# A nanobody against a pyruvate dehydrogenase subunit

The target is the dihydrolipoyllysine-residue acetyltransferase component of a bacterial pyruvate dehydrogenase complex.

Target sequence: MKVEVLLPQWGMGMSEGTITSWLKKVGDRVQEDEPLAEIEAEKATQELESPAAGTLAEILVEEGQETKVRTVIAIIETD

Starting nanobody, numbered sequentially along the chain: QVQLVESGGGSVQAGGSLRLSCAASGRSVSKLIMAWFRQAPGKERENVAVIFIIDDSTYYAESVKGRFTISRDNAKNTVYLQMNSLKPEDTAVYYCAAVRPWYWLNYGAGTFSYWGQGTQVTVSS

The two are predicted to dock like this:
Amino acid sequence: MKVEVLLPQWGMGMSEGTITSWLKKVGDRVQEDEPLAEIEAEKATQELESPAAGTLAEILVEEGQETKVRTVIAIIETD
Amino acid sequence: QVQLVESGGGSVQAGGSLRLSCAASGRSVSKLIMAWFRQAPGKERENVAVIFIIDDSTYYAESVKGRFTISRDNAKNTVYLQMNSLKPEDTAVYYCAAVRPWYWLNYGAGTFSYWGQGTQVTVSS
């Protein structure tokens, strides 16, 4: 089963964020709430946490790319 | 996995103040979008205030702006609602709610995943 990882809206007026680093690579096993990436948004850094346990199957947005909130940025394969 | 417990409700005369508390467990309030909702008899549950994660940015329903303040204490893992200049129209059961950021879509109750049991606030004229 595939779970889409969306760029979350951490702030009321946040429309975009930039992935400053991926902390995992495709093929890595991850747990729910495990940090996947660091995001810069509105001059603050946030850790993006996995919404599910599974395998990081795809990374869809590269480091340094400014991305709109709710864009799918990665895929977690569960089961 | 996230549990929310409200406290601080009670009866107060119009013009008075109350502070509600929402103690969270299972996850830090610094990683949750937190909100207060209220429900008066015969009415739908309505959003009162939301506190976000970045810079503790806040949203308030128009009916409470300037009178209510939502705040967060990360050390106590608790969110507060300071209610000043209370009116009889503020009488309701107040609920603490939370959602993980990737599920937040709007200010409606359906967005929020975790709910407390509610605490009664009664404002008499």
């Amino acid at each position: 089963m595939k779970v889409e990882v969306l760029l979350p809206q951490w702030g009321m007026g946040m429309s975009e964020g930039t992935i400053t680093s991926w902390l995992k690579k495709v093929g890595d096993r991850v747990q729910e709430d495990e940090p996947l990436a660091e995001i810069e948004a509105e001059k603050a850094t946030q850790e993006l946490e996995s919404p599910a346990a599974g395998t990081l199957a795809e990374i869809l947005v590269e480091e340094g790319q400014e991305t709109k909130v709710r864009t799918v940025i990665a895929i977690i394969e569960t089961d | 996995q996230v549990q929310l417990v409200e406290s601080g409700g009670g009866s107060v005369q119009a013009g008075g103040s109350l502070r509600l508390s929402c103690a969270a467990s299972g996850r830090s309030v610094s990683k949750l979008i937190m909100a207060w909702f209220r429900q008066a008899p015969g009415k739908e549950r309505e959003n009162v205030a939301v506190i976000f994660i970045i810079d503790d940015s806040t949203y308030y329903a128009e009916s409470v702006k300037g009178r209510f303040t939502i705040s967060r204490d990360n050390a106590k893992n608790t969110v507060y609602l300071q209610m000043n200049s209370l009116k009889p129209e503020d009488t309701a059961v107040y609920y603490c709610a939370a959602v993980r950021p990737w599920y937040w879509l709007n200010y409606g109750a359906g967005t929020f995943s975790y709910w407390g049991q509610g605490t009664q606030v009664t404002v008499s004229s």

All structures and binding outcomes here are computational estimates, and none has been measured.

## CDR2 and the target's Trp10–Met12 loop

How does p.Phe52Tyr, in the binder's CDR2, compare with the starting design?

Result: It ranks lower. Either ring lies against target Trp10, Gly11 and Met12, so the contacts do not explain the drop. The added hydroxyl may be poorly suited to this largely nonpolar patch.

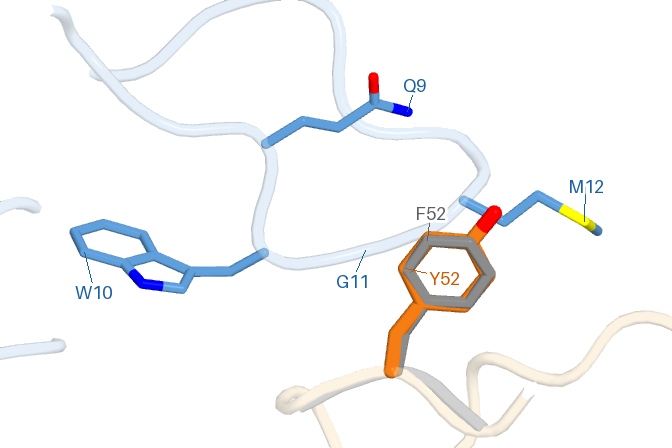
The p.Phe52Tyr change beside target Gln9, Trp10, Gly11 and Met12, with the old side chain gray, the new one orange and target residues blue. These views use one predicted model apiece and draw its polar contacts as dashes; the text follows the consensus of the predictions, so the two can differ.

What does p.Tyr59Phe do, further along CDR2?

Result: Predicted affinity is essentially unchanged, and the start remains the running best. With or without its hydroxyl, the ring only grazes target Met12.

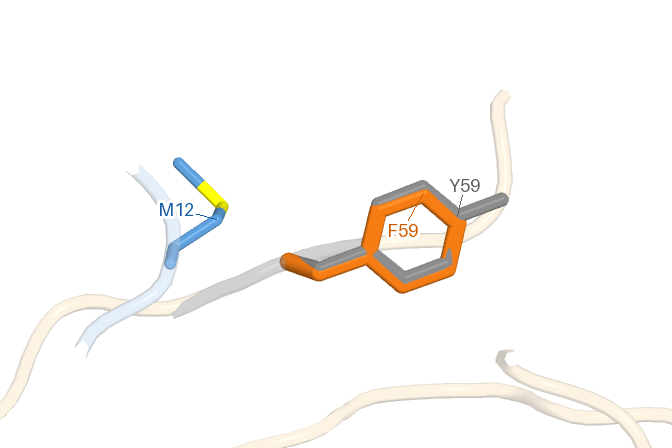
The p.Tyr59Phe change near target Met12.

How does p.Tyr59Trp + p.Trp104Ala fare?

Result: The mutant underperforms in silico. The larger ring at binder position 59 now rests on target Met12. In CDR3, however, Trp104 lay against target Gln9 and hydrogen-bonded through its backbone to target Arg70, whereas alanine only brushes Gln9. That loss may outweigh the gain, though neither change is tested alone.

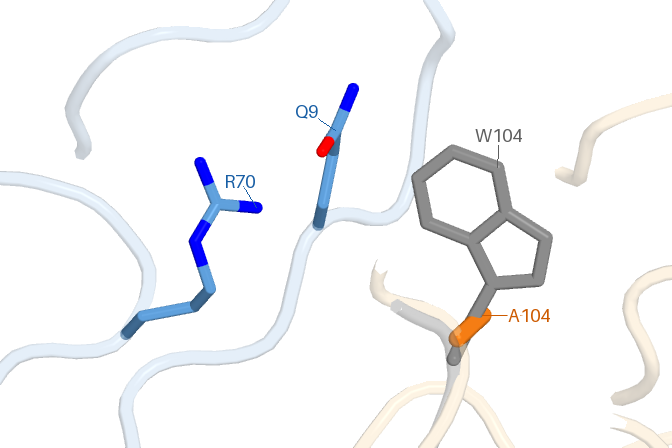
The p.Trp104Ala change with target Gln9 and Arg70.

What happens with p.Phe52Tyr + p.Tyr103Ile?

Result: Predicted affinity decreases. Binder Phe52 covered target Trp10 to Met12, while Tyr103 in CDR3 skimmed target Pro51. The mutant cannot be placed reliably, so its contacts are unknown. Since p.Phe52Tyr ranks lower by itself, the isoleucine need not be responsible.

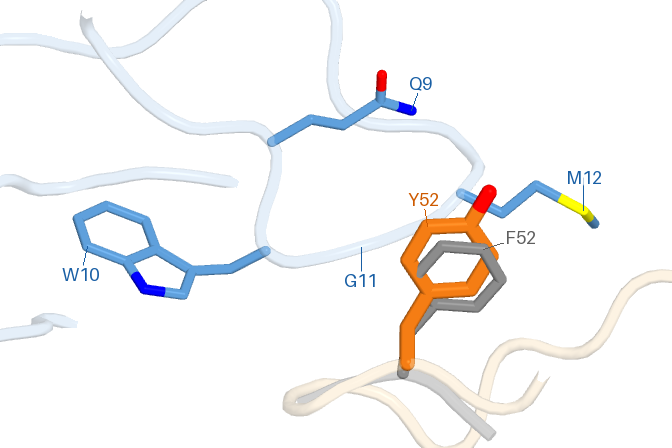
The p.Phe52Tyr change with target Gln9, Trp10, Gly11 and Met12.

What is the effect of p.Ile54Trp in CDR2?

Result: This is expected to be a much weaker binder. Ile54 fits against target Trp10, Ala41, Ala44 and Gln46, and its backbone hydrogen-bonds to that of Trp10. No dependable pose emerges with tryptophan, which is plausibly too bulky for the space.

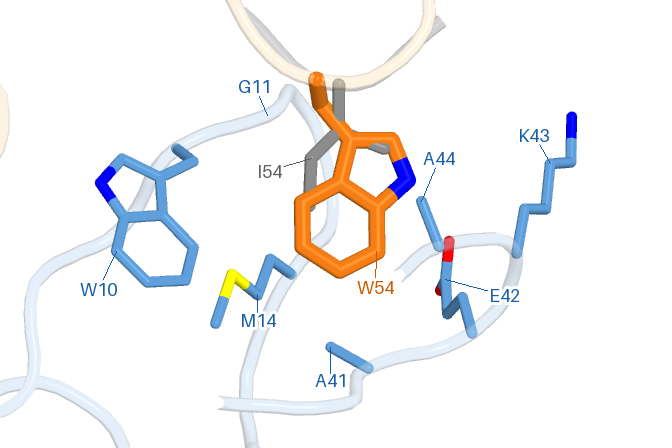
The p.Ile54Trp change among target residues including Trp10, Ala41 and Ala44.

## CDR3 and the end of CDR2

Where does p.Ser57His + p.Trp102Glu rank?

Result: It ranks below the running best. Binder Ser57 hydrogen-bonded to the backbone of target Met12, and Trp102 in CDR3 covered target Pro8, Glu49 and Pro51. The new pose is uncertain. Histidine may disrupt the bond, or glutamate may be repelled by Glu49, but the effects cannot be separated.

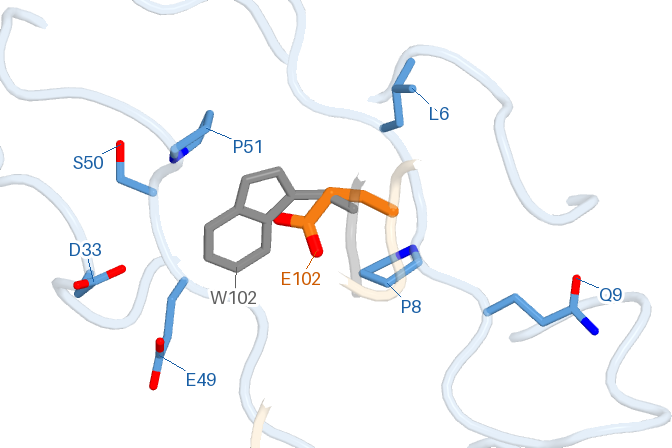
The p.Trp102Glu change near target Pro8, Asp33, Glu49 and Pro51.

What about p.Trp102Asp alone?

Result: Predicted affinity holds about level, and the running best stays. Aspartate keeps only the contact with target Pro8. Meanwhile, binder Pro101 gains packing on Pro8 and a backbone hydrogen bond with target Gln9, binder Lys31 settles against target Glu49, and binder Asp55 no longer sits near the like charge of target Glu42. These adjustments may compensate for the missing ring.

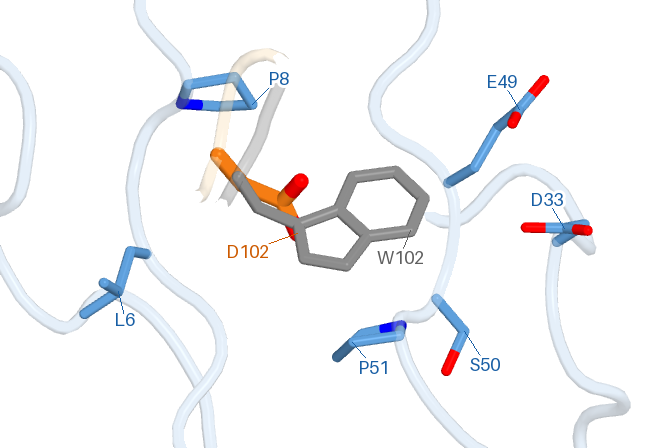
The p.Trp102Asp change near target Pro8, Asp33, Glu49 and Pro51.

How does p.Phe52His + p.Thr58Ile perform?

Result: It underperforms badly in silico and has no trustworthy pose. Binder Thr58 made only marginal contact with target Met12, whereas Phe52 lay across target Trp10 to Met12. The more polar histidine is therefore the likelier cause, though this is not isolated.

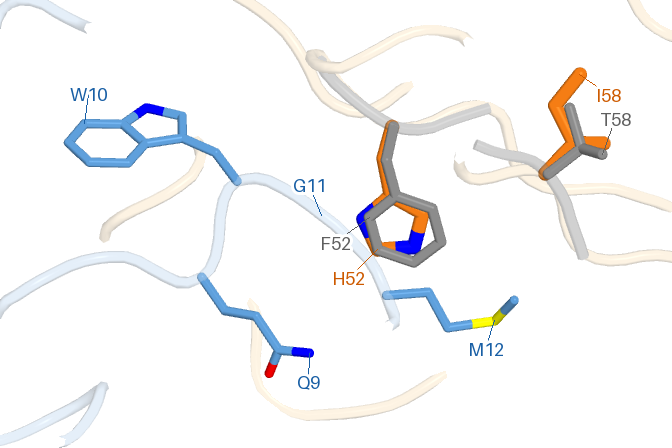
The p.Phe52His + p.Thr58Ile changes beside target Gln9, Trp10, Gly11 and Met12.

What follows from p.Arg100Asn in CDR3?

Result: A weaker binder is expected. Arg100 forms salt bridges with target Glu32 and Asp33, while the short, neutral asparagine makes no lasting contact. New packing of binder Lys31 on target Glu49 and binder Pro101 on target Pro8 apparently cannot replace that charge pairing.

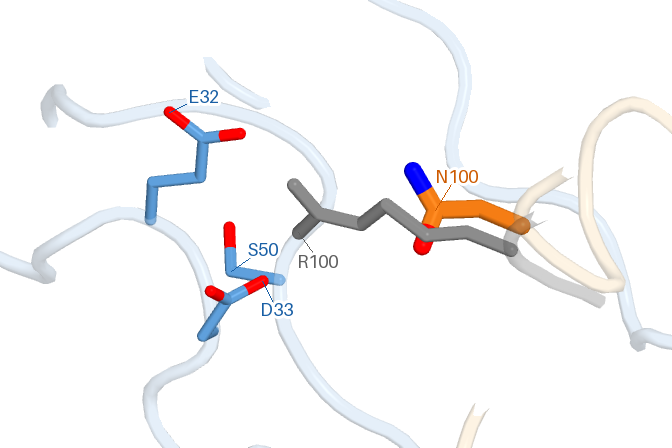
The p.Arg100Asn change with target Glu32, Asp33 and Ser50.

How does p.Thr58Ala + p.Trp102Gln compare?

Result: It ranks higher and becomes the running best. Binder position 58 still just grazes target Met12, and Gln102 keeps only target Pro8. Binder Pro101 gains the backbone bond with target Gln9, Ile54 meets target Gly11, Ser57 meets target Met12, and Asp55 is no longer close to target Glu42. A smaller, neutral residue at 102 may let the loops settle without adding negative charge, but the alanine could also contribute.

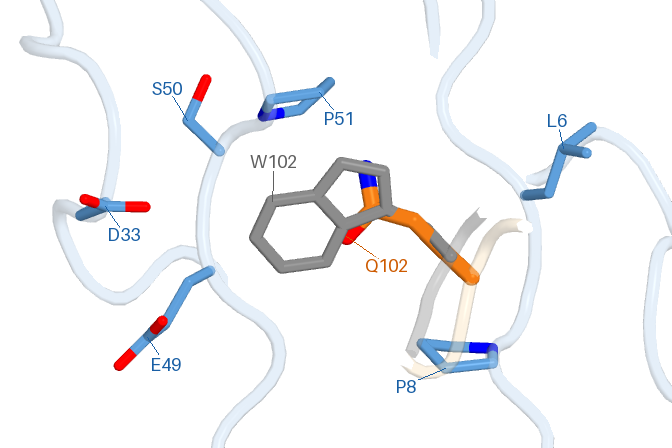
The p.Trp102Gln change near target Pro8, Asp33, Glu49 and Pro51.

## CDR1, CDR3 and the target's acidic patch

With those changes carried forward, what does p.Leu32Tyr do in CDR1?

Result: Predicted affinity increases, making this the running best. Neither side chain steadily touches the target, so the effect is probably indirect, perhaps through loop positioning. Binder Arg27, Arg100 and Pro101 gain packing on target Asp33, Pro51 and Pro8, respectively, while binder Ile54 loses target Gly11 and Ala41.

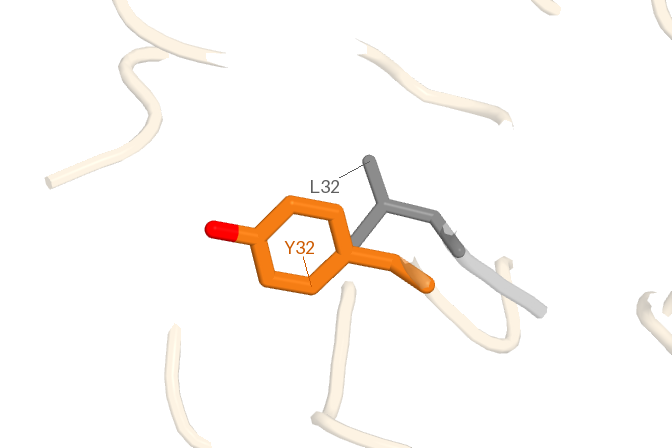
The p.Leu32Tyr change, with no target residue close enough to be drawn.

How does p.Arg100Tyr + p.Tyr107Phe fare in CDR3?

Result: The mutant ranks far below the running best. Binder Tyr100 offers a hydrogen bond to target Glu32 in place of the salt bridges to Glu32 and Asp33 and the packing on Pro51. Binder Arg27 switches a salt bridge from target Glu49 to Glu32, and position 107 loses its faint contact with target Met12. Given the asparagine result, the lost positive charge is the likeliest cause.

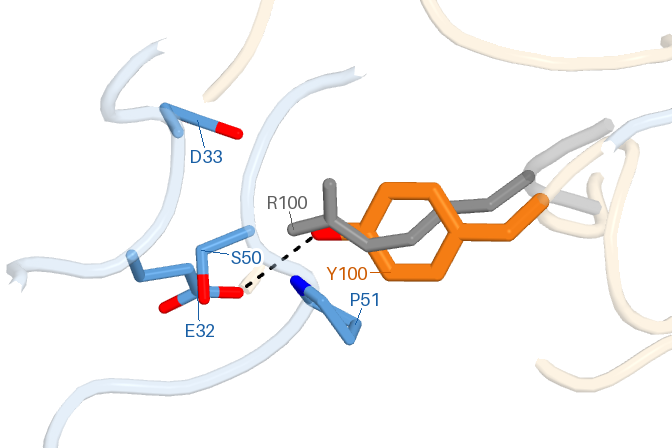
The p.Arg100Tyr change with target Glu32, Asp33, Ser50 and Pro51.

What happens with p.Pro101Gly + p.Leu105Ile?

Result: Predicted affinity decreases sharply. Binder Gly101 keeps the backbone bond with target Gln9 but lacks proline's packing on target Pro8 and Trp10. Binder Ile105 makes fuller contact with target Arg70 than leucine did. Elsewhere, binder Arg100 swaps target Glu32 for Glu49, and Asp55 again lies near target Glu42. Glycine may loosen CDR3, though it is not tested alone.

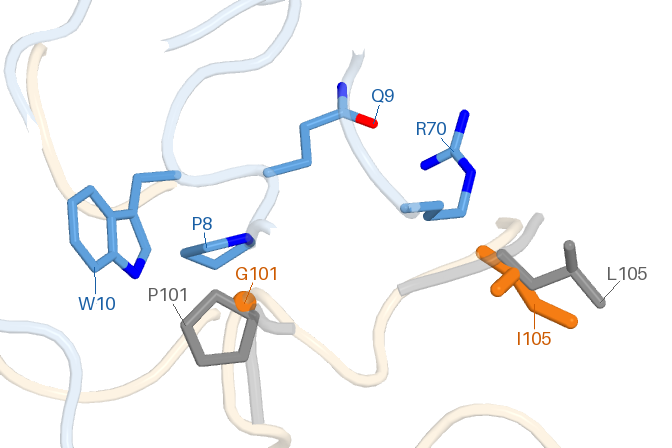
The p.Pro101Gly + p.Leu105Ile changes with target Pro8, Gln9, Trp10 and Arg70.

## Backbone pairing and charged contacts

Where does p.Lys31Arg + p.Phe52Leu rank?

Result: It ranks much lower. Binder Arg31 preserves lysine's salt bridge to target Glu49, and Leu52 still touches target Gly11 and Met12. Yet binder Ile53 and Ile54 lose their backbone bonds with target Trp10, despite new contact between binder Leu105 and target Arg70. The flat ring at 52 may hold CDR2 in position, although a role for Arg31 cannot be excluded.

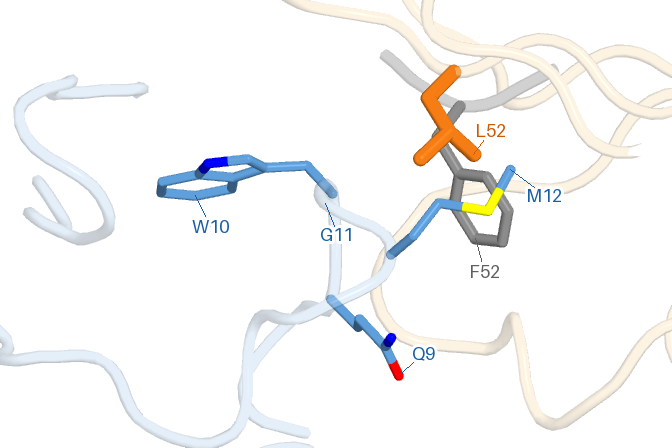
The p.Phe52Leu change beside target Gln9, Trp10, Gly11 and Met12.

What is the effect of p.Ile53Phe in CDR2?

Result: A far weaker binder is expected. Phenylalanine still lies against target Trp10, but the backbone bond from position 53 disappears, even as binder Ile54 gains contact with target Gln46. The larger ring probably pushes the backbones out of alignment.

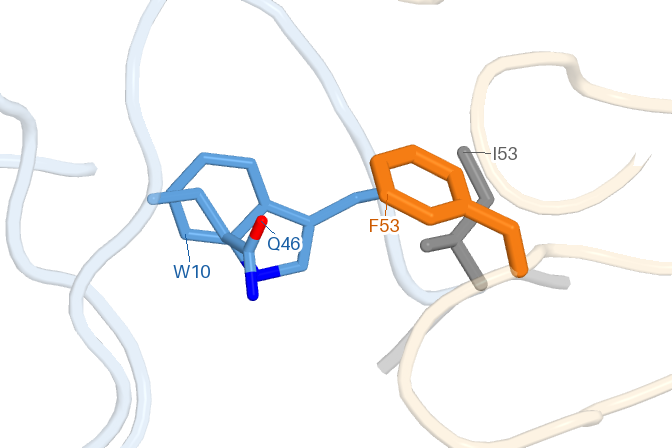
The p.Ile53Phe change with target Trp10 and Gln46.

How does p.Asp55Gly + p.Arg100Lys + p.Trp104Phe + p.Leu105Glu perform?

Result: It outperforms the running best in silico and replaces it. Binder Lys100 retains the salt bridges to target Glu32 and Asp33 but not the contact with Pro51. Phe104 stays against target Gln9 and restores the backbone bond to target Arg70, which Glu105, like leucine, only brushes. Neither residue at binder position 55 has a steady contact, but glycine removes a negative charge that earlier lay near target Glu42.

Binder Ile54 now reaches target Ala41 and Glu42, and framework Gln1 hydrogen-bonds to target Glu32, while Pro101 loses target Pro8 and Tyr103 loses target Glu4 and Leu6. No single change can be credited.

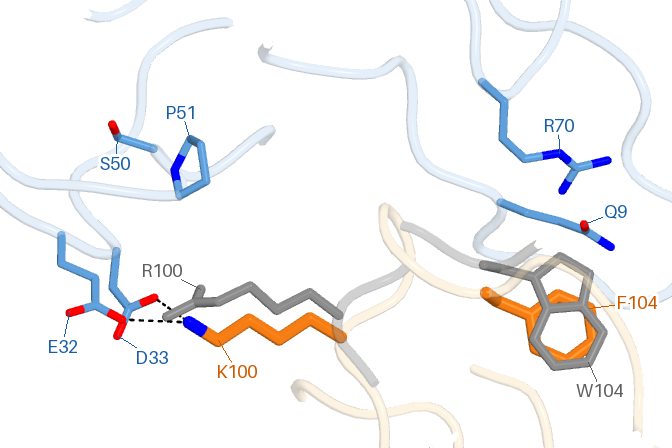
The p.Arg100Lys + p.Trp104Phe changes with target residues including Gln9, Glu32, Asp33 and Arg70.

## The interface as a whole

The best design carries p.Leu32Tyr + p.Asp55Gly + p.Thr58Ala + p.Arg100Lys + p.Trp102Gln + p.Trp104Phe + p.Leu105Glu. It ranks far above the start, and its interface is predicted with confidence.

Final sequence: QVQLVESGGGSVQAGGSLRLSCAASGRSVSKYIMAWFRQAPGKERENVAVIFIIGDSAYYAESVKGRFTISRDNAKNTVYLQMNSLKPEDTAVYYCAAVKPQYFENYGAGTFSYWGQGTQVTVSS

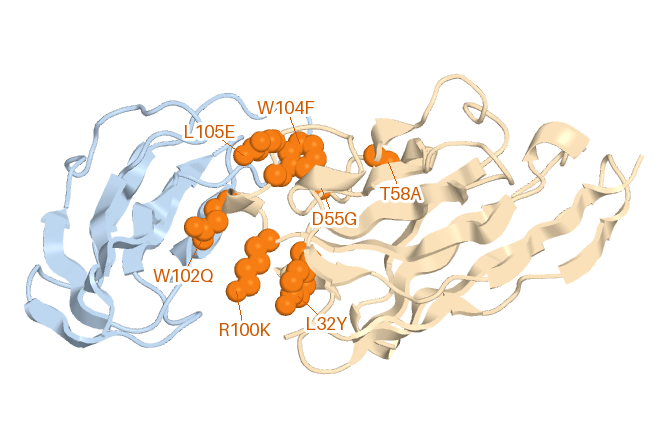
The final complex, with the target pale blue, the binder pale orange and side chains that differ from the start as orange spheres.

The predictions favor binder Phe52, Ile53 and Ile54 around target Trp10, with backbone pairing intact. Against target Glu32, Asp33 and Glu49, they favor positive side chains: Arg27, Lys31 and either lysine or arginine at 100. In CDR3, the preferred arrangement has Pro101 on target Trp10 and an aromatic ring at 104 against target Gln9. Position 102 needs no large ring, and its glutamine ends up hydrogen-bonded to the backbone of target Glu49. Binder Tyr32 helps without steady contact.

The predictions argue against bulky aromatics at 53 or 54, replacing Phe52, or neutralizing position 100. Less certainly, they also discourage stripping the side chains from 101 or 104 and placing negative charge near target Glu42.